Scientist: The target is an AraC family ligand binding domain-containing protein from Ectobacillus funiculus, possibly just one domain of it.

Target sequence: MDLSKFISGKFYLNQYVHRLVQNGSSFHVHYWGVMPKHFDVVSHKHSFFEICFVVDGEGYYIEDDRTYALQKNMMFLSRPDVSHQIKSENGLALLYVAFELTESESSEEWIEIIREARKCSKVIAPVSDDTIAVLLWKSLLIQTTNSEQLFYE

Starting design, an 84-residue minibinder: EERYYPPEEERELLRRLRRKRRRRPGPGDGPFGRGLRRVAQELLPYLIFVYLFQVFSNDDDDDDDDEDRRRFLELLRRARERLQ

Computed backbone of the complex, before any changes:
């Protein structure tokens, strides 16, 4: 899968789309990510969630002492303040979003959802690339690269 | 070992630049930017729902927490309905 078509969308979203408000939730996005080849990264942690989708490639997600195999069409979540590491000899193609909930602007339902997500062990979930959520994610990245901001052309 | 991959410095820089981003008159404020923001606002909760539903539906080692799991899945369903 060639991710080069998503790179302009990554820059657009990182410039303009960082506060996401719906009925019940207010999210702050630290960054939108598109990585065509993600190799080994040293163990690290951060203060926010990072939800990731494997577009292609193989590797491992390591959290504490548990190792999870990664492959195409898997989704995984890194939790705030939990050390984790990604390893891949041949590179992973990843889409990802770093986010946190703004609790003062969110419902009790969403506060509880995020609290449970924070407690959940990092478990990889198989998610097909024809799932509406994945299609919408890819469409968002492509549509932000279209120059509809120009009134013609 | 340092290889081609995004360093943590880039991720941190993007966070800092976002906090210091000055308002731009471009597509972020126009109808196109507002429309894309609306799509993104629906996308992130939906990604979270898809992930959590998969994780909690596949938890077959959790016999003692079956009621807590069901209660959480119902919470997710209600929250998803409000999104739609």
């Amino acid at each position: 899968m060639d991710l080069s078509k998503f790179i302009s969308g990554k820059f657009y979203l990182n410039q303009y789309v960082h506060r996401l408000v719906q009925n019940g939730s207010s999210f702050h996005v630290h960054y939108w990510g598109v990585m065509p080849k993600h190799f080994d990264v040293v163990s690290h942690k951060h203060s926010f969630f990072e939800i990731c989708f494997v577009v292609d490639g193989e590797g491992y997600y390591i959290e504490d002492d548990r190792t999870y195999a990664l492959q195409k069409n898997m989704m995984f979540l890194s939790r705030p303040d939990v050390s984790h590491q990604i390893k891949s000899e041949n590179g992973l193609a990843l889409l990802y979003v770093a986010f946190e909930l703004t609790e003062s602007e969110s419902s009790e339902e969403w506060i509880e959802i995020i609290r449970e997500a924070r407690k959940c062990s990092k478990v990889i979930a198989p998610v097909s690339d024809d799932t509406i959520a994945v299609l919408l994610w890819k469409s968002l990245l492509i549509q932000t690269t279209n120059s509809e901001q120009l009134f013609y052309e | 070992e340092e290889r081609y991959y995004p360093p943590e410095e880039e991720r941190e820089l993007l966070r800092r630049l976002r906090r210091k981003r000055r308002r731009r008159p471009g597509p972020g404020d126009g109808p196109f930017g507002r429309g894309l923001r609306r799509v993104a606002q629906e996308l992130l909760p939906y990604l979270i729902f898809v992930y959590l539903f998969q994780v909690f539906s596949n938890d077959d080692d959790d016999d003692d927490d079956d009621e807590d799991r069901r209660r959480f899945l119902e919470l997710l369903r209600r929250a998803r309905e409000r999104l739609q």

Where does it sit?

Colleague: On a largely hydrophobic surface of strands and helices. The binder's second helix runs across target residues including Leu20, Phe27, Met75, Phe99, Trp110 and Trp137. Its third helix lies by the target's Glu109 and Ile113, and its first near Tyr31. All structures here are modeled, so every effect on binding is a prediction, not a measurement.

Scientist: What does the first trial, R18K/L36A, do?

Colleague: Predicted affinity is about unchanged. Binder position 18 has no steady contact either way. Leu36, in the second helix, packs against the target's Tyr12, Leu140 and Thr144, while alanine touches Phe151 instead. A large side chain seems dispensable there, but the starting design remains the best design so far.

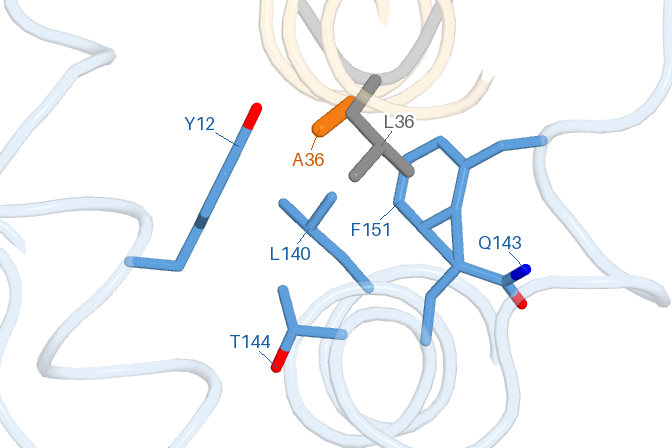
L36A by target Tyr12, Leu140, Thr144 and Phe151, with the old side chain gray, the new one orange and target residues blue. Throughout, dashed lines are the polar contacts of just the one model drawn; the text counts only contacts that most of the models share.

Scientist: And I48F, in the second helix?

Colleague: It is predicted to diminish binding. Ile48 sits against the target's Phe27, Phe99 and Trp110. Phenylalanine keeps the latter two and reaches Leu77, Ile114 and Ala117, but leaves Phe27. The ring may fit this hollow less well despite its reach.

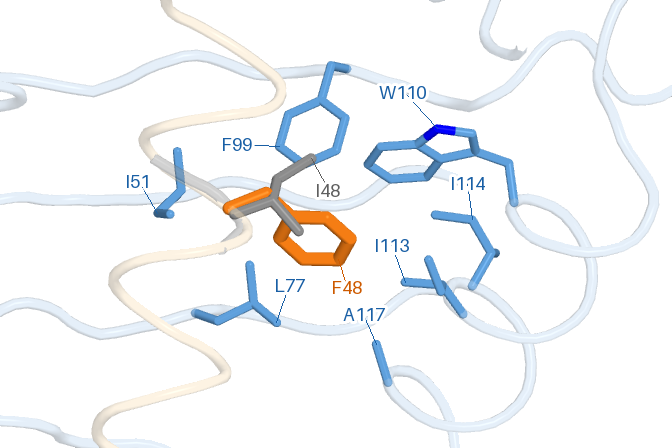
I48F among target Leu77, Phe99, Trp110, Ile114 and Ala117.

Scientist: What about P45I, in the same helix?

Colleague: Predicted affinity falls sharply. Both residues touch the target's Trp110, so that contact doesn't explain it, though the binder's Leu44 loses target Leu20. Proline may shape the helix in a way that isoleucine cannot.

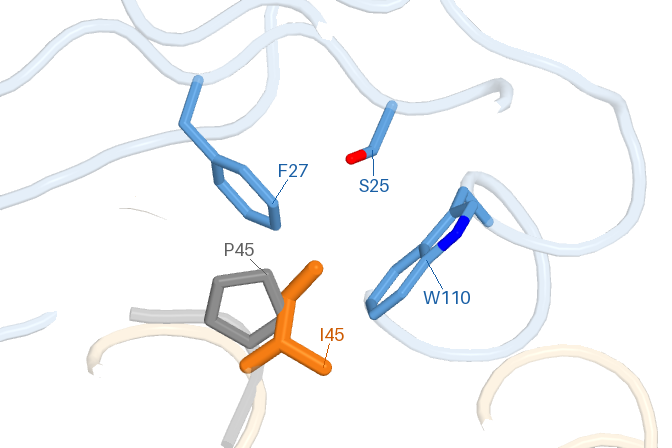
P45I near target Ser25, Phe27 and Trp110.

Scientist: How does R18K fare alone?

Colleague: It is predicted to be harmless, with no gain. This first-helix swap keeps the positive charge, and neither side chain holds a steady contact with the target.

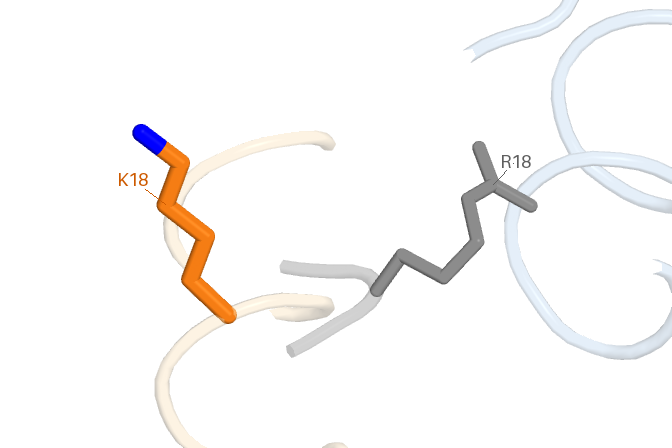
R18K, with the old binder laid onto the new pose and no target residue close enough to draw.

Scientist: And F56Y, in the second helix?

Colleague: It scores about level with the best design so far. Both rings rest on the target's Cys120, and the added hydroxyl finds no steady hydrogen bond to the target.

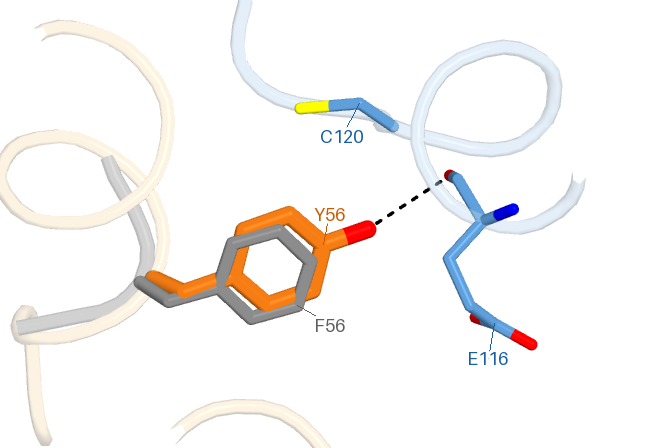
F56Y beside target Glu116 and Cys120.

Scientist: What happens with R21G/Q41A?

Colleague: Predicted affinity hardly moves. Binder position 21 has no steady contact before or after. Gln41 packs on the target's Leu20 and Val21 and hydrogen-bonds to the Val21 backbone, while alanine keeps only Leu20. That bond appears to be expendable.

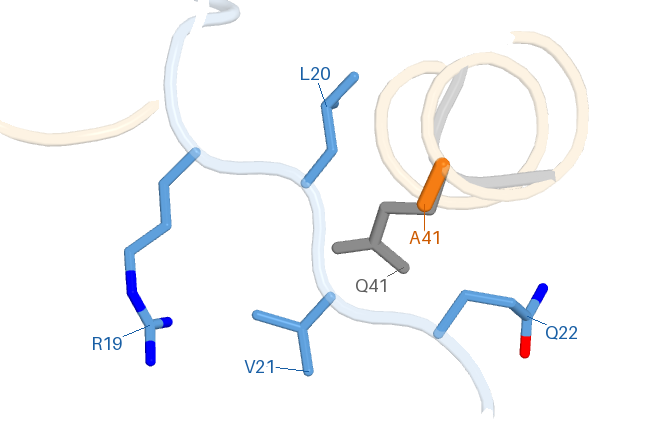
Q41A beside target Leu20, Val21 and Gln22.

Scientist: What about Y51R, in the second helix?

Colleague: It is predicted to be very harmful. The binder's Tyr51 nestles among the target's Ile51, Met75, Phe76, Leu77, Val123 and Ala125, and hydrogen-bonds to the Val123 backbone. With arginine, the binder has no reliable placement. A charge is probably too costly in so greasy a pocket.

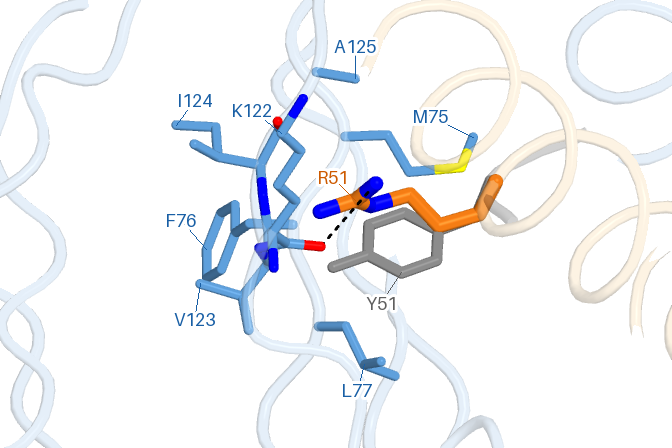
Y51R by target Met75, Phe76, Leu77, Val123 and Ala125.

Scientist: And R18I/L76M?

Colleague: Predicted affinity decreases. The binder's Ile18 gains packing against target Asn14, His18 and Tyr31. In the third helix, though, Met76 loses the contact that leucine makes with the target's Ile113. That loss might outweigh the gain, but the swaps can't be judged separately.

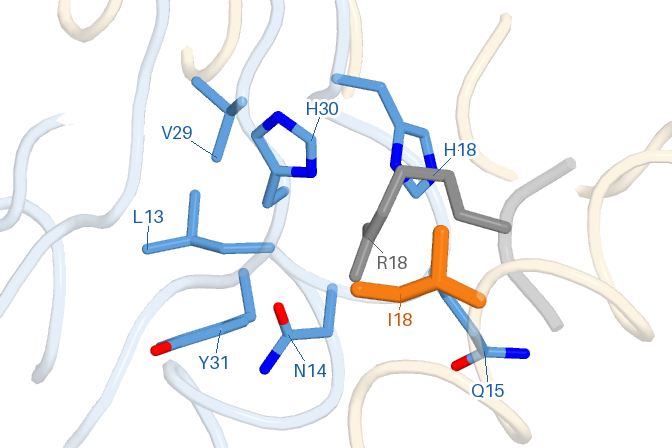
R18I near target Asn14, His18 and Tyr31.

Scientist: What does P27T do, in the loop after the first helix?

Colleague: It leaves predicted binding about the same. Proline touches the target's Tyr12 and Tyr16, and threonine makes no lasting contact, so this packing seems to contribute little.

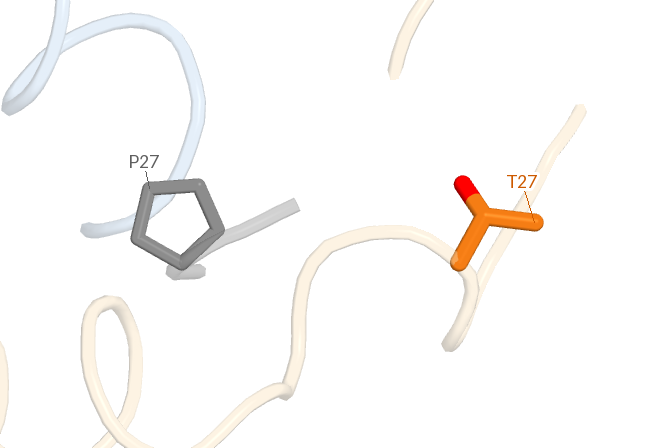
P27T, with the old binder laid onto the new pose and no target residue within drawing range.

Scientist: How about L36D/A79I?

Colleague: The pair scores far below the best design so far. Asp36 only grazes the target's Tyr12, Leu140 and Thr144, where leucine packs. Binder Ala79 just brushes target Glu109 and Ile113, whereas isoleucine presses on both and on Trp110. The binder shifts, and its Phe49 loses Trp110. Since alanine is tolerated at 36, the charge there or crowding at 79 is a likelier cause than losing leucine.

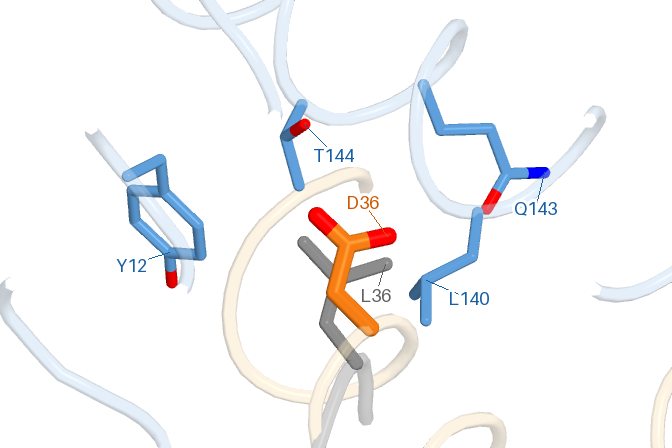
L36D by target Tyr12, Leu140, Gln143 and Thr144.

Scientist: And R18N/L43Q?

Colleague: Together they are predicted to diminish binding. The binder's Asn18 adds hydrogen bonds to target Asn14 and the His30 backbone. In the second helix, Leu43 packs on the target's Leu136 and Trp137, while glutamine keeps only Leu136. A polar amide plausibly suits that patch poorly, though either swap could contribute.

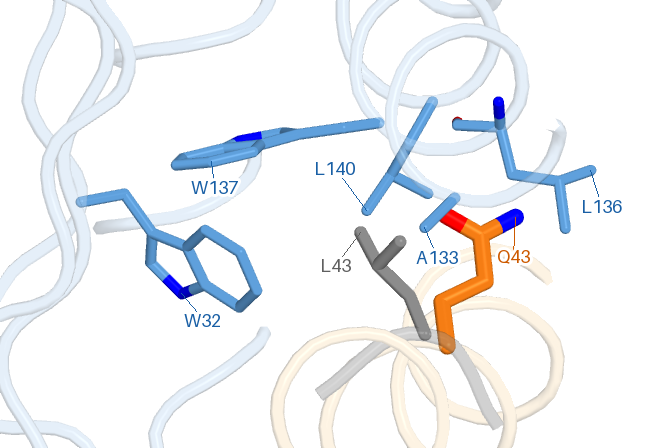
L43Q near target Leu136, Trp137 and Leu140.

Scientist: What about R15Q, in the first helix?

Colleague: Predicted affinity holds roughly steady. Arginine leans on the target's Phe48 and glutamine has no steady partner, which suggests that contact is optional.

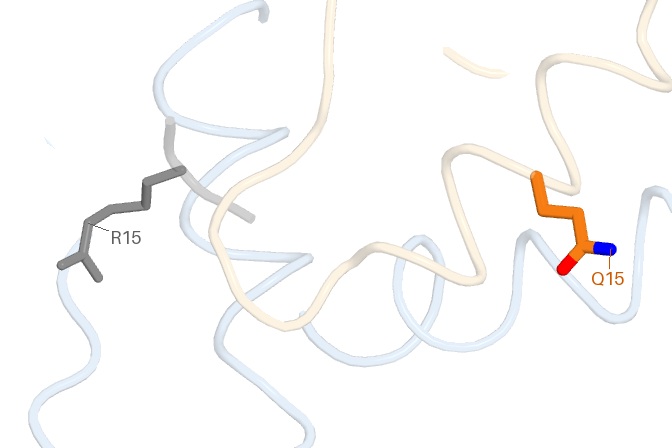
R15Q, with the old binder laid onto the new pose and no target residue near enough to show.

Scientist: What does R3Y/F49L do?

Colleague: It is predicted to boost binding and becomes the best design so far, so both swaps carry forward. In the binder's opening loop, Arg3 touches target Phe39, whereas tyrosine packs on His46. In the second helix, Leu49 keeps phenylalanine's contact with the target's Trp110 and adds Ile113. A ring may pair well with histidine, and leucine may fit its groove better, but neither can be credited alone.

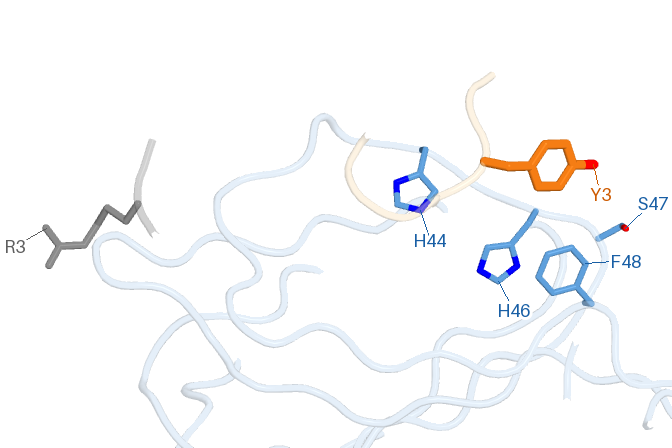
R3Y near target His44, His46 and Phe48, with the old binder laid onto the new pose.

Scientist: And L44R/Q54Y on that design?

Colleague: Predicted affinity falls steeply, and the model can no longer place the binder with confidence. Beforehand, its Leu44 lies against the target's Leu20, Phe27 and Phe99, and its Gln54 against Val127. Forcing a charge into that hydrophobic cluster is the likelier problem, although the tyrosine may share the blame.

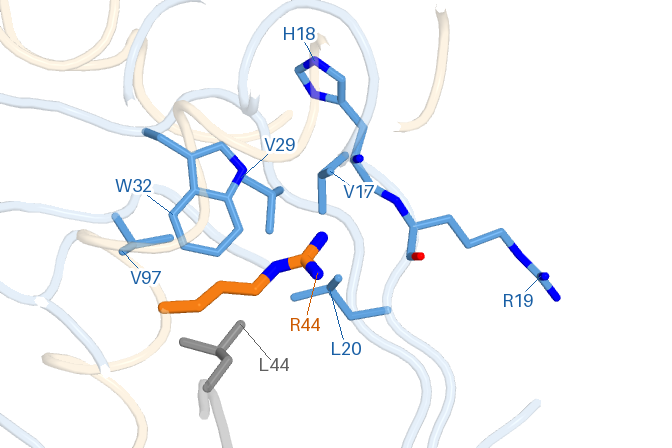
L44R near target Leu20, Val29, Trp32 and Val97, with the variant laid onto the earlier design's pose.

Scientist: How does K20E fare, in the first helix?

Colleague: It is predicted to be neutral and isn't kept. Neither residue has a steady contact with the target, which is probably why reversing the charge matters so little.

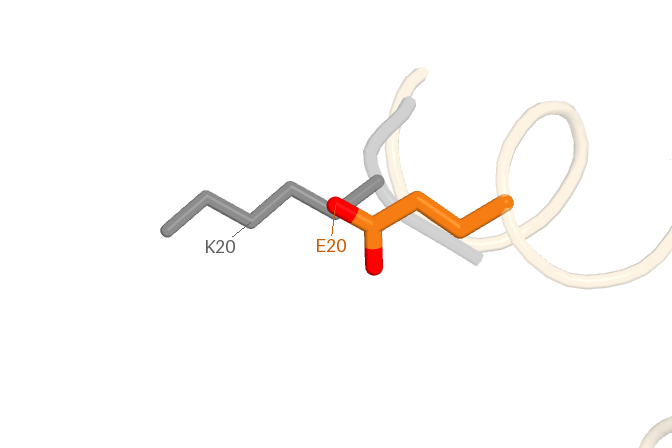
K20E, with no target residue close enough to draw.

Scientist: What about P7E/Y51K?

Colleague: Predicted affinity decreases drastically, and no dependable binding position emerges. The binder's Pro7 has no steady contact to lose, whereas its Tyr51 fills the pocket by target Met75, Leu77 and Val123. The result echoes Y51R and points to the lysine, though P7E isn't tested alone.

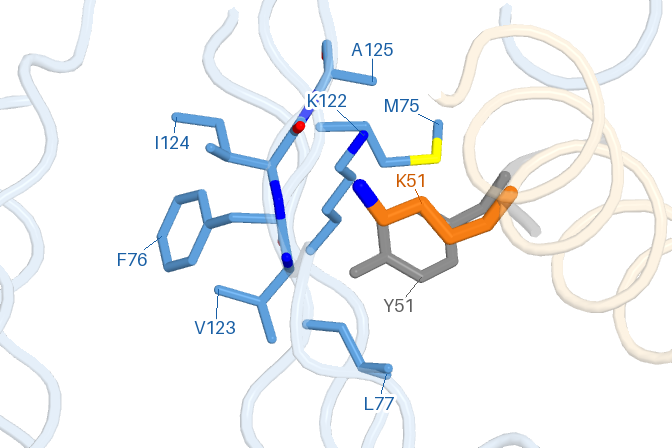
Y51K by target Met75, Phe76, Leu77 and Val123.

Scientist: And L52I/F72Q?

Colleague: That pair is predicted to be strongly harmful. Binder position 52 touches the target's Ala117 with either residue. Phe72, in the third helix, packs on target Ile113 and Glu116, and glutamine trades this for a hydrogen bond to Glu116. Lost hydrophobic cover may hurt, as may a beta-branched isoleucine within the second helix.

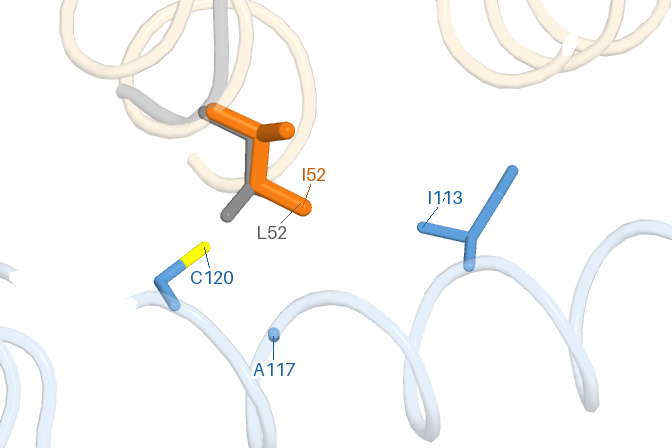
L52I near target Ile113, Ala117 and Cys120.

Scientist: What does F72H do?

Colleague: It scores below the best design so far. Histidine packs on the target's Glu116 and hydrogen-bonds to it but, like glutamine, lets go of Ile113. The polar bond apparently doesn't repay the lost hydrophobic contact.

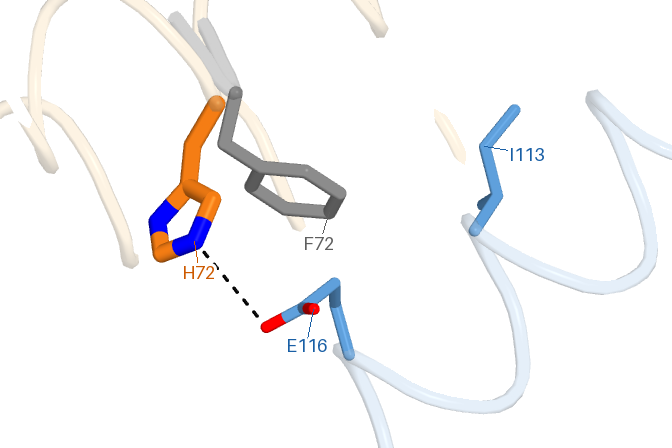
F72H beside target Ile113 and Glu116.

Scientist: And P6L, in the opening loop?

Colleague: Predicted affinity rises, and the swap is kept. In the best design so far, Pro6 has no steady contact, while leucine packs on the target's Tyr31. The binder's Tyr3 also gains Tyr31 and a hydrogen bond to target His30, and its Tyr4 reaches Val42. Removing proline's constraint may let the whole loop settle against the target.

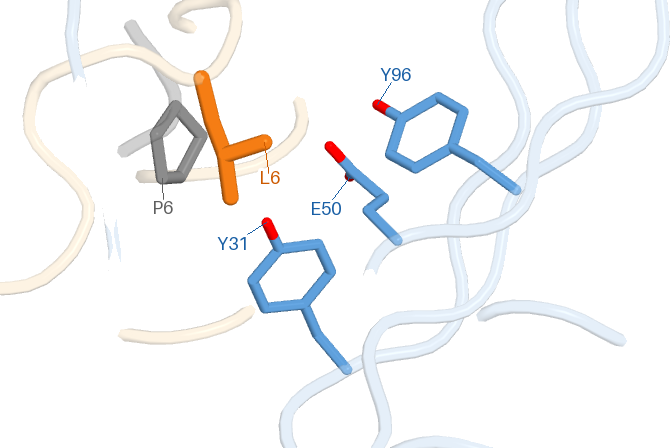
P6L near target Tyr31, Glu50 and Tyr96, with the old binder laid onto the new pose.

Scientist: Which design is best overall?

Colleague: The one carrying R3Y/P6L/F49L. It is predicted to bind better than the starting design, and its interface is modeled with confidence.

Final sequence: EEYYYLPEEERELLRRLRRKRRRRPGPGDGPFGRGLRRVAQELLPYLILVYLFQVFSNDDDDDDDDEDRRRFLELLRRARERLQ

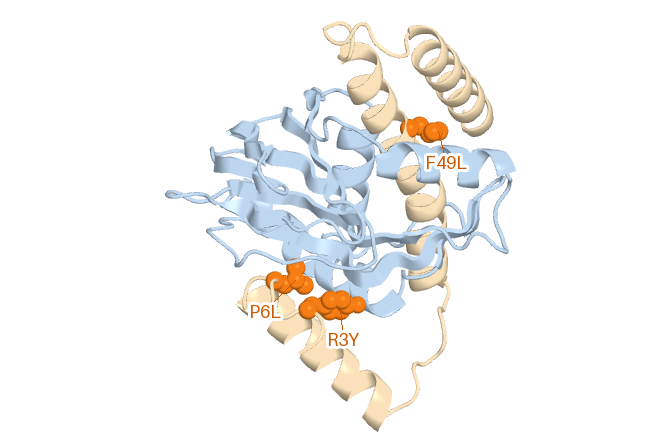
The whole final complex, with the target pale blue, the binder pale orange and the side chains that differ from the start as orange spheres.

Scientist: So what does this target want from a binder?

Colleague: The predictions favor a hydrophobic second helix, with Tyr51 in the pocket by target Met75, Leu77 and Val123. They prefer the binder's Ile48 to phenylalanine against target Phe27 and Phe99, and its Pro45 to isoleucine beside Trp110. Leucines at binder positions 43 and 44 also look worth keeping, though that evidence comes from paired swaps. From the third helix, Phe72 should cover the target's Ile113, probably along with Leu76.

In the opening loop, they favor Leu6 against the target's Tyr31, along with Tyr3, whose predicted benefit is seen only together with Leu49. Binder positions 15, 20, 27 and 56 tolerate the swaps tried, as do 21, 36 and 41 when made smaller in pairs.

They argue against positive charge at binder position 51 and probably 44, against combining Asp36 with Ile79, and against giving up hydrophobic packing for a hydrogen bond at 72. Added contacts alone don't ensure higher predicted affinity, so the hydrophobic fit is the thing to preserve.